Nanobody substitutions at the surface of a RelE toxin

Target, the addiction module toxin RelE from the Parcubacteria group: MNWKIDFSASSLKFLKQNNLEEHFIIDKIKLALRKFKGENININLKKLSGEWEGFYRIRSGRMRIIIEFQFRKNRAHIEEIDWRGNVYK

Starting nanobody (VHH): QVQLQESGGGLVQAGGSLRLTCALSERISSIQRLGWFRQPPGKEREFVASLTVTYGTTHYTDSVKGRFTISRDNAENTLYLQMNSLKTEDTAVYYCAARSRYSTGSSSAFSYWGQGTQVTVSS

This is the structural model for those sequences.
């Protein structure tokens, strides 16, 4: 029924450093889950490949969120959050 | 710094099996994700399999699903790739890779790589 959402250590560090609350990310995950159910949701969601095979990306403004959706377990794991235009890109 | 060392490669006939081993210099508890990649002759390196350490969740490229199994042994700090029903197209240099739990702000999924081990599948 409900999805469990948890955050990697690096994503929690990002939230703390940027004074962002977890509910902001959780709300984006909920929108993605509704889109997976077939609702017409306007969210920038992309299935990744290559080194990120099995993961999805959500873009929201300058923010990029990398998620592993574990559909059999109803769990979403937030692997990484960063700003678009990061020097590593 | 995570150092990775592959072993277990070799020559095997099509239909056979082989198990690759990747020894890690760090405890697996400090690792977020582990992966196997391969580089076929004359081609770019491609994804084979990955494992998210905390949850044990795995992902496979379509061409190996049902034949390859990624696993680990936390006590031995070791990653495995069990390869069954091998085909000539599985011939490649196989690399293990790791992402540390302490990585930050990276577009790359894996930061540490081994030197590779050759797998050759003959008909």
């Amino acid at each position: 029924m409900n999805w469990k959402i948890d955050f990697s250590a690096s994503s929690l560090k990002f939230l703390k450093q940027n004074n962002l609350e977890e509910h902001f990310i959780i709300d984006k995950i909920k929108l993605a889950l509704r889109k997976f159910k077939g609702e017409n949701i306007n969210i920038n969601l992309k299935k990744l490949s290559g080194e990120w095979e099995g993961f999805y990306r959500i873009r929201s403004g300058r923010m990029r969120i990398i998620i592993e959706f574990q559909f059999r377990k109803n769990r979403a794991h937030i692997e990484e959050i960063d700003w678009r235009g990061n020097v590593y890109k | 710094q995570v150092q990775l060392q592959e072993s277990g490669g070799g020559l095997v006939q099509a239909g056979g099996s082989l198990r690759l081993t990747c020894a890690l210099s760090e405890r697996i508890s400090s690792i977020q994700r582990l992966g196997w990649f391969r580089q076929p002759p004359g081609k770019e390196r491609e994804f084979v399999a990955s494992l998210t350490v905390t949850y044990g969740t795995t992902h496979y490229t379509d061409s190996v699903k049902g034949r390859f199994t990624i696993s680990r042994d936390n006590a031995e700090n070791t990653l495995y790739l069990q390869m069954n029903s091998l085909k000539t197209e599985d011939t490649a240099v196989y690399y293990c890779a790791a992402r540390s739990r302490y990585s930050t702000g990276s577009s790359s999924a894996f930061s540490y790589w081994g030197q590779g081990t050759q797998v050759t599948v003959s008909s």

The site combined target strands bearing the acidic D6, E68, E79, E80 and D82 with a loop running from G50 to F55. In the starting model, the binder's Q32 in CDR1 and R99 in CDR3 met the target's E79, while T52, T57 and H59 in CDR2 hydrogen-bonded to its E68. The binder's Y55 lay against the target's D6, Q70, R75 and H77, and CDR3 and framework residues gathered around the target's E51.

All structures and binding outcomes here were computed, and none were measured. Residues are numbered sequentially along each chain, without an antibody numbering scheme. Every substitution is in the binder, and the parent is the best design up to that point.

Design 1. R99→P + S106→L changed two CDR3 residues. R99 had formed salt bridges with the target's E79 and E80, and S106 had grazed its E80 and D82. The pair was predicted to diminish binding sharply, and no reliable complex emerged. Proline removes the charge and constrains the backbone, while leucine puts a greasy group near acids, so either could have been responsible.

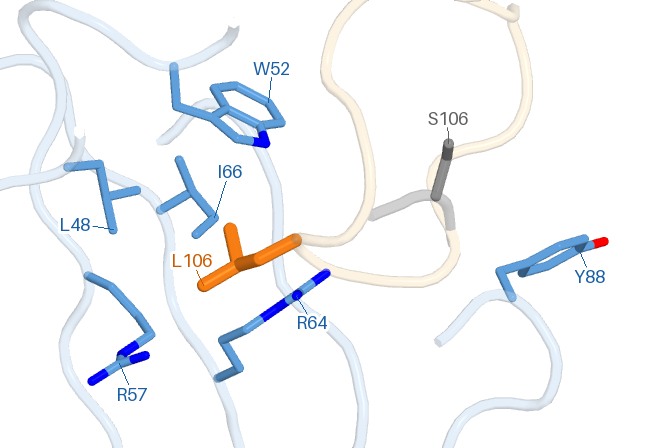
S106→L laid onto the parent's pose near target W52, R64 and I66, with the old side chain gray, the new one orange and target residues blue. Here and below, any dashes link polar atoms that lie close in one sampled model; a bond that most other predictions lack is treated as absent in the text.

Design 2. R33→P + S103→T replaced a CDR1 arginine resting against the target's F55 and a CDR3 serine that brushed its S10. The design underperformed in silico and could not be placed with confidence. Losing the long arginine seemed a likelier cause than the conservative change to threonine, though neither was tested alone.

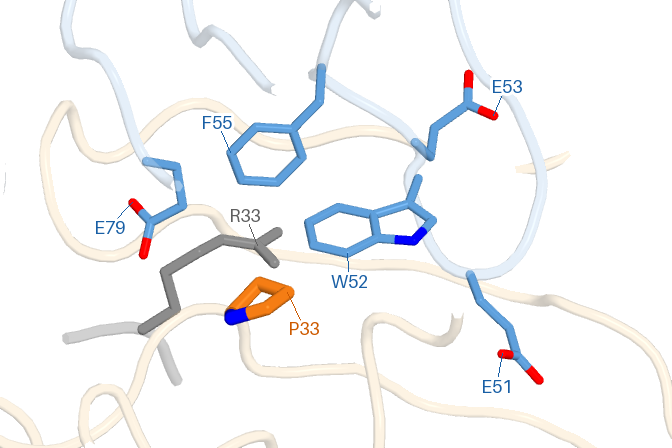
R33→P with target E51, W52, F55 and E79.

Design 3. S50→Y + A109→K enlarged two small residues beside the target loop. S50 in CDR2 had only skimmed the target's E53, whereas A109 in CDR3 sat against its E51 and W52 and bonded to E51 through the backbone. Predicted binding fell steeply, leaving no trustworthy pose. Lysine might seem suited to a nearby glutamate, but the added bulk at either position may have crowded the loop.

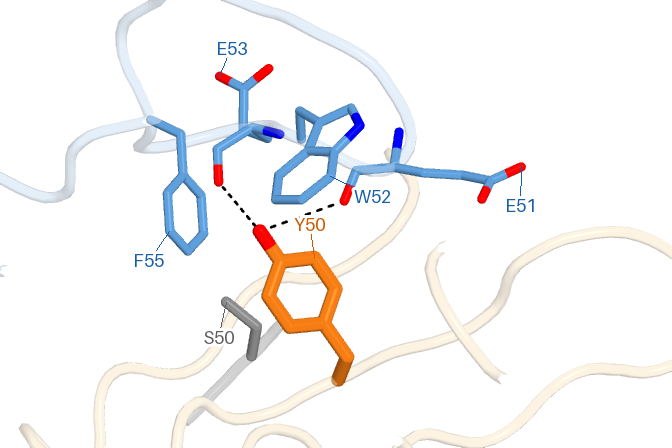
S50→Y with target E51, W52, E53 and F55.

Design 4. R99→E + S108→V reversed the charge that paired with the target's E79 and E80 and replaced a CDR3 serine lightly touching its E51 and W52. This design underperformed badly in silico, and its placement was uncertain. Repulsion between the new glutamate and the target's acids was the natural inference, although the valine was not isolated.

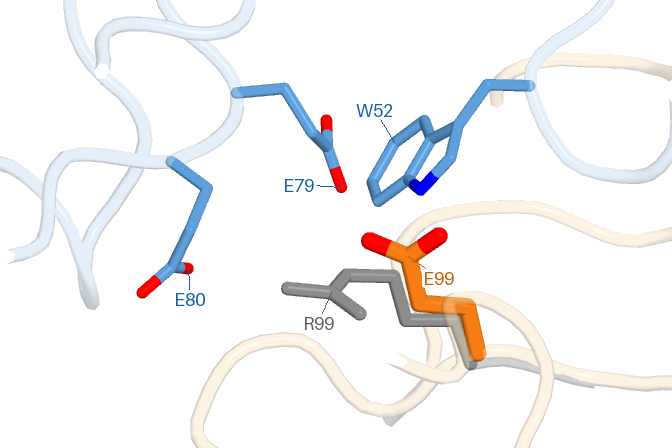
R99→E laid onto the parent's pose, with target W52, E79 and E80.

Design 5. S108→Y put an aromatic ring in place of the serine at the fringe of the target's E51 and W52. It was predicted to boost binding, and the design became the parent. Y108 lay against the target's terminal K89 and hydrogen-bonded to its backbone. The binder's R99 also gained contact with the target's W52, and S106 gained a backbone bond to W52 and contact with I66. The benefit may have come from the longer reach of tyrosine or from better seating of CDR3 as a whole.

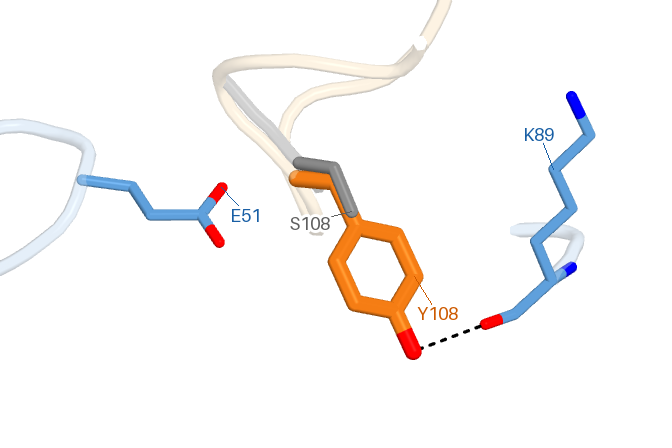
S108→Y with target E51 and K89.

Design 6. T104→R offered a positive charge at a CDR3 position that had been in marginal contact with the target's E80 and Y88. Predicted binding was essentially unchanged, so the parent stayed. R104 merely grazed E80 and formed no salt bridge, suggesting that proximity to an acid was of little use without the geometry to pair with it.

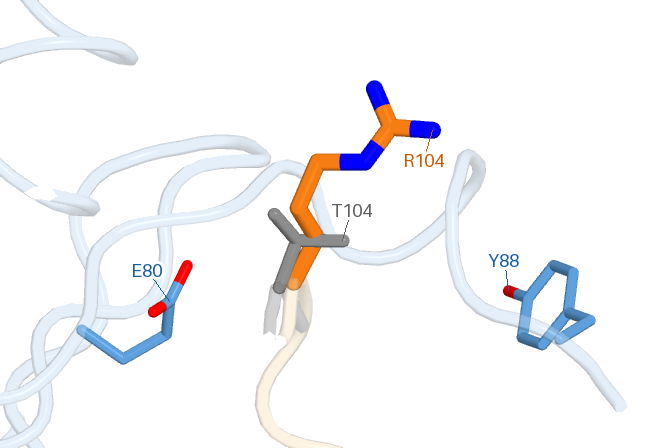
T104→R with target E80 and Y88.

Design 7. S50→R lengthened the CDR2 serine at the edge of the target's E53. It underperformed the parent in silico. R50 bonded to the backbone of the target's E51 and E53 and leaned on F55, but the pose shifted. The binder's Q32 gained bonds to the target's S10, E79 and E80, while H59 lost its bond to E68, T57 left Q70, and framework F47 left E53. Making room for arginine apparently cost more than the new bonds returned.

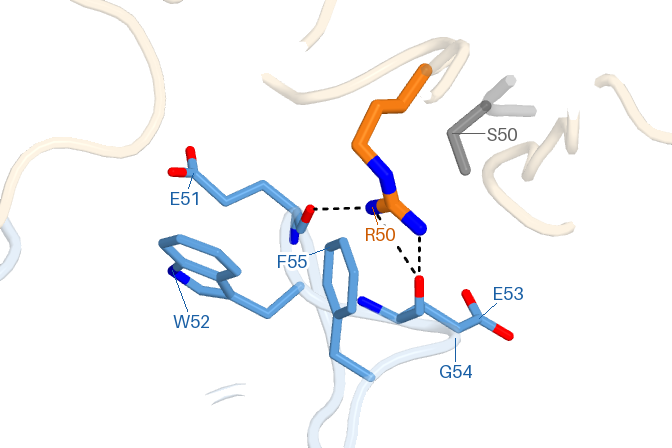
S50→R with the target loop from E51 to F55.

Design 8. A109→G + F110→L trimmed adjacent CDR3 residues. Both had touched the target's E51, and A109 had also touched its W52. Together they were predicted to diminish binding greatly, with no dependable pose. Glycine adds backbone freedom and leucine lacks the flat aromatic face of phenylalanine, but this design alone could not show which change mattered.

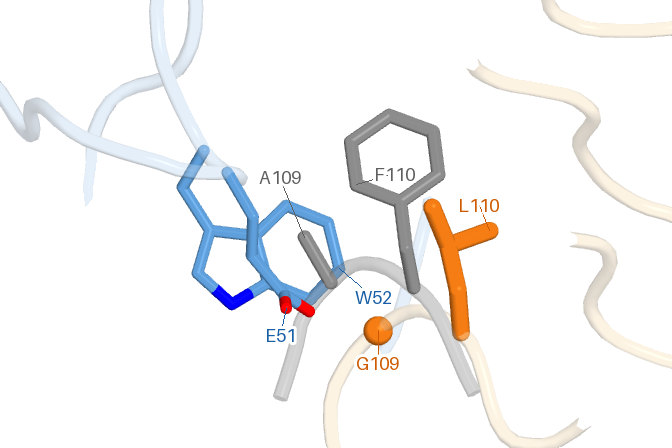
A109→G + F110→L with target E51 and W52.

Design 9. T52→K exchanged a CDR2 threonine hydrogen-bonded to the target's E68 for a positively charged residue. The result in silico was far below the parent, and no convincing complex was found. Despite the complementary charge, lysine was probably too long for a spot where a short hydroxyl-bearing side chain already reached the acid.

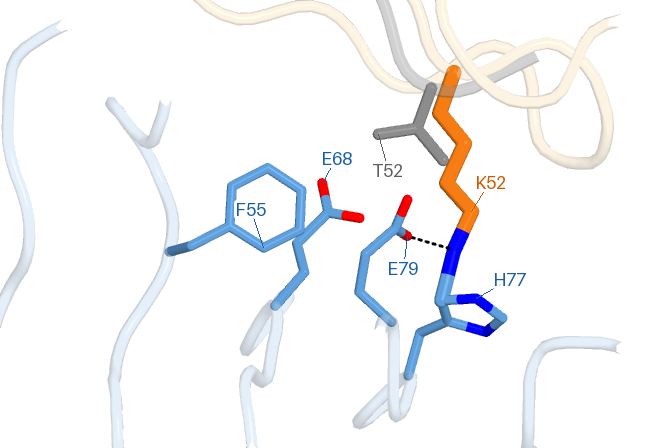
T52→K with target F55, E68, H77 and E79.

Design 10. R33→Y replaced the CDR1 arginine that lay against the target's F55 and E79 in this parent. A large loss of binding was predicted, and the model settled on no reliable pose. Arginine can lie along an aromatic ring while bringing positive charge near a glutamate. Neither tyrosine here nor proline in design 2 offered that combination, which may explain both results.

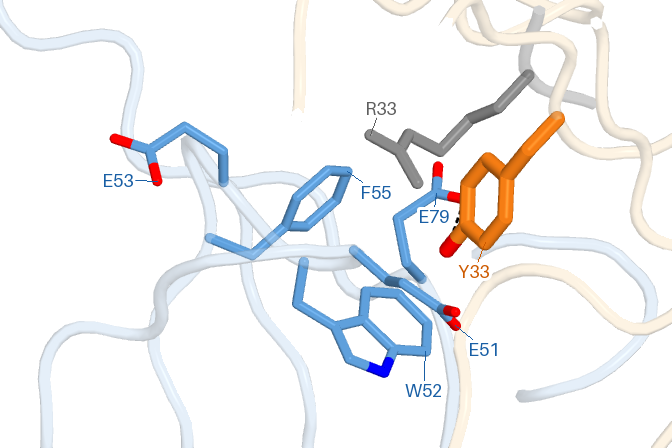
R33→Y with target E51, W52, F55 and E79.

Design 11. Q32→R + Y102→D altered CDR1 and CDR3. Q32 had hydrogen-bonded to the target's H77 and E79, while Y102 had no consistent target contact. The design outperformed its parent in silico, and both substitutions were carried forward. R32 formed salt bridges with the target's E79 and E80 and bonded to S10 and the E79 backbone, while D102 stayed clear of the target. The contacts pointed to arginine complementing the acidic pair, but an indirect contribution from D102 could not be excluded.

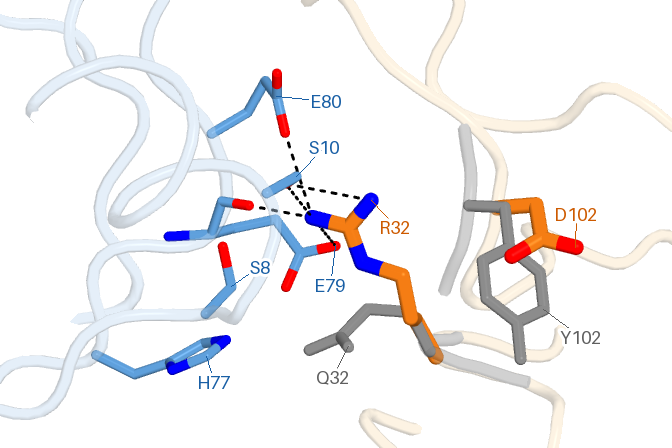
Q32→R + Y102→D with target S8, S10, H77, E79 and E80.

Design 12. R32→A + F110→A removed both the arginine engaging the target's S10, E79 and E80 and the ring lying against its E51. The substitutions were predicted to diminish binding severely and gave no credible pose. Support was stripped from separate parts of the site at once, so the loss could not be apportioned.

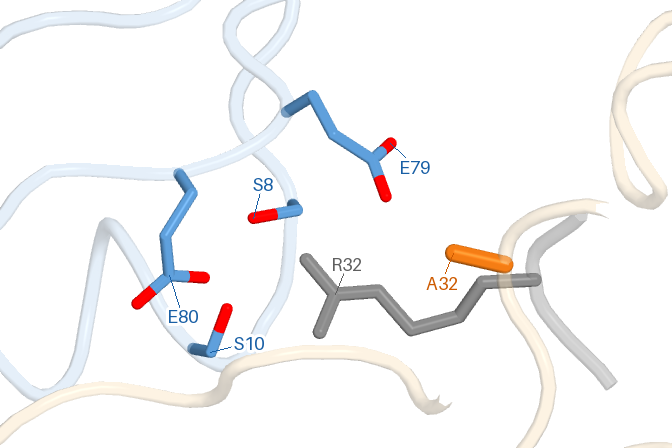
R32→A laid onto the parent's pose, with target S8, S10, E79 and E80.

Design 13. R32→Q + Y108→V restored the original glutamine opposite the target's E79 and E80 and shortened Y108, which by then only brushed the target's E51 and W52. The design performed about as well as the parent in silico and did not replace it. Q32 regained its bonds to the target's H77 and E79, V108 made no lasting contact, and the binder's A109 lost its backbone bond to E51. The contacts did not explain the even result, which cautioned against treating R32 or Y108 as essential.

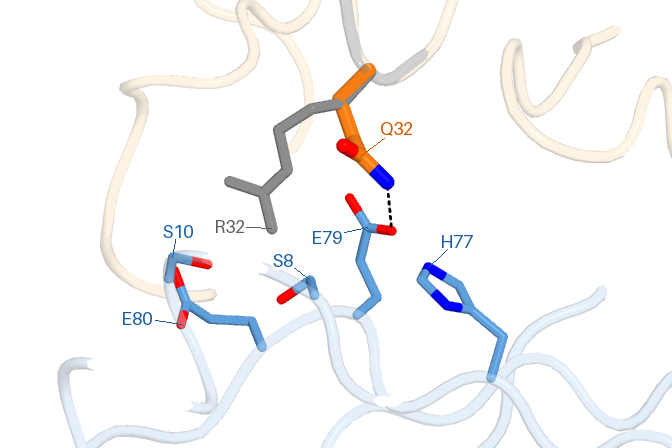
R32→Q with target S8, S10, H77, E79 and E80.

Design 14. H59→L + S107→Q changed a CDR2 histidine that rested on the target's G54 and bonded to its E68, along with a CDR3 serine in faint contact with its R64 and D82. The pair underperformed by a wide margin in silico, without a well-defined complex. Leucine cannot supply the hydrogen bond to E68, though the larger glutamine might also have disturbed CDR3.

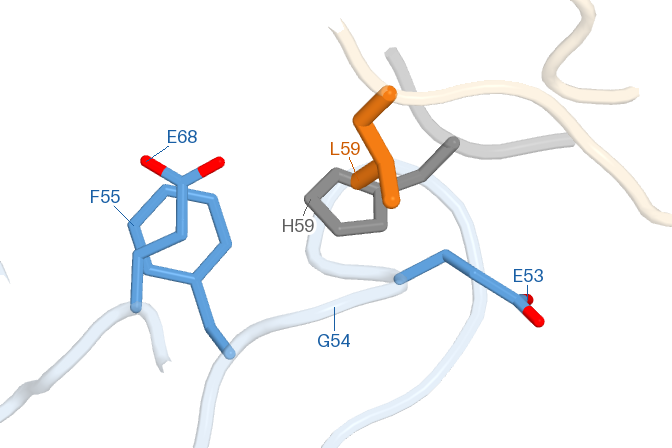
H59→L with target E53, G54, F55 and E68.

Design 15. A109→V added branching to the alanine that sat against the target's E51 and W52 and made a backbone bond to E51. Modelled binding dropped heavily, and the binder could not be positioned reliably. Valine carries its bulk close to the backbone, where it may have obstructed the approach to E51.

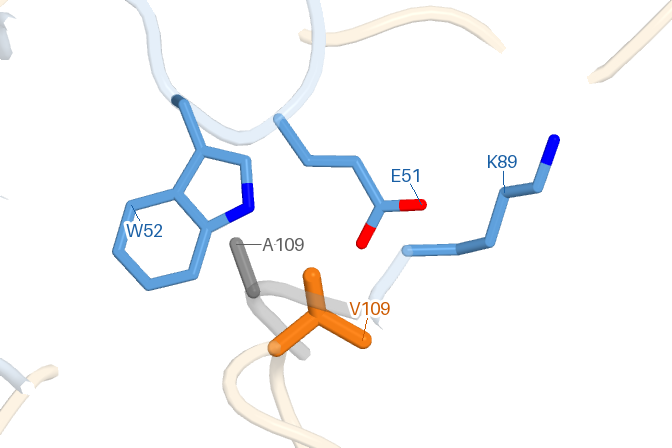
A109→V with target E51, W52 and K89.

Design 16. A109→L placed a longer side chain, branched farther from the backbone, at the same contact with the target's E51 and W52. It was predicted to diminish binding substantially. L109 kept the backbone bond and reached the target's F55, but its neighbors rearranged. The binder's R33 left the target's W52 and formed a salt bridge with E68, T52 lost its close fit against E68, and T57 moved its hydrogen bond from E68 to Q70. The extra hydrophobic contact apparently did not compensate for accommodating the bulk.

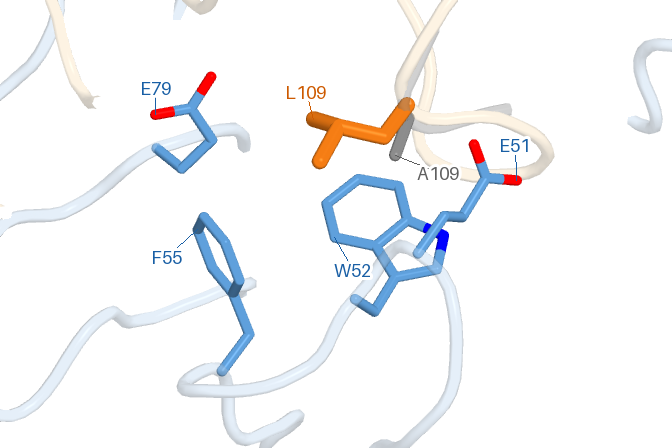
A109→L with target E51, W52, F55 and E79.

Design 17. A109→G removed the methyl group facing the target's E51 and W52, this time with F110 intact. It outperformed the parent in silico and was kept. G109 retained the backbone bond to E51 and gave up alanine's other contacts. Together with the valine and leucine results, this suggested that the position served through its backbone and had little room to spare. It also made F110→L the likelier liability in design 8, although the parents differed.

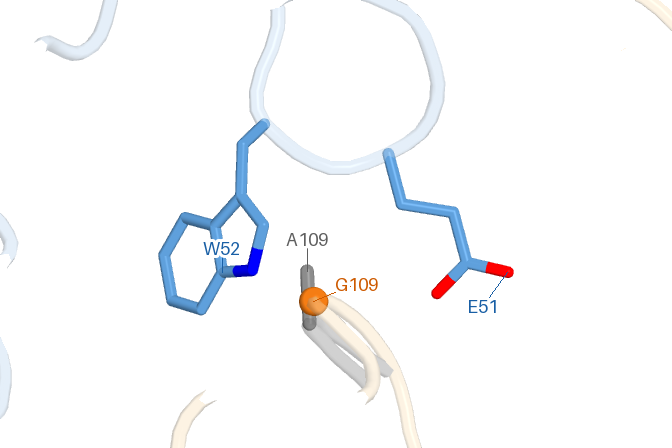
A109→G with target E51 and W52.

Design 17 was the best overall, carrying Q32→R + Y102→D + S108→Y + A109→G. It far outperformed the starting nanobody in silico, and its interface was modelled with confidence.

Final sequence: QVQLQESGGGLVQAGGSLRLTCALSERISSIRRLGWFRQPPGKEREFVASLTVTYGTTHYTDSVKGRFTISRDNAENTLYLQMNSLKTEDTAVYYCAARSRDSTGSSYGFSYWGQGTQVTVSS

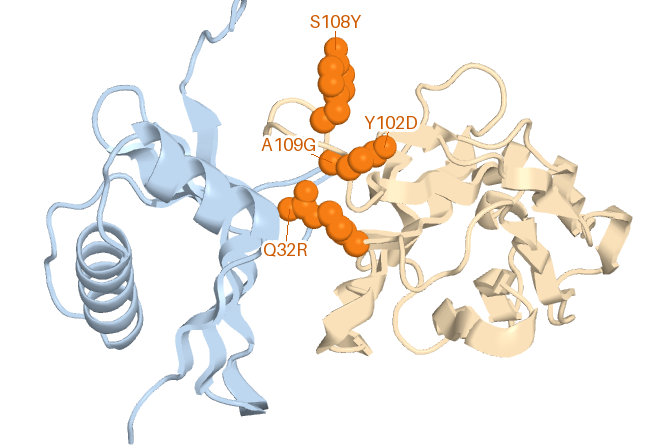
The final complex, with the target pale blue, the binder pale orange and side chains that differ from the start shown as orange spheres.

The predictions favored positive charge facing the target's E79 and E80, supplied by the binder's R99 and R32, although glutamine at 32 remained workable. They also favored keeping R33 against the target's W52, F55 and E79. The target's E68 suited compact hydrogen-bonding partners, the binder's T52 and H59, with T57 alongside. The binder's Y55 covered the target's D6, Q70, R75 and H77 in both the starting and final models, but was never varied.

Around the target's E51 and W52, the predictions favored a close backbone approach, with glycine at binder position 109 and the aromatic F37, F110 and W113 against E51. The binder's G105 and S106 added backbone bonds to the target's E80, W52 and D82. Tyrosine at 108 helped, though its contact with K89 did not persist.

The predictions argued against larger side chains at binder positions 50, 52 and 109, and against tyrosine at 33. On the weaker evidence of paired substitutions, they also disfavored replacing H59, R99 or F110. Although this site was acidic, added positive charge appeared useful only where it had the room and the geometry to reach a partner.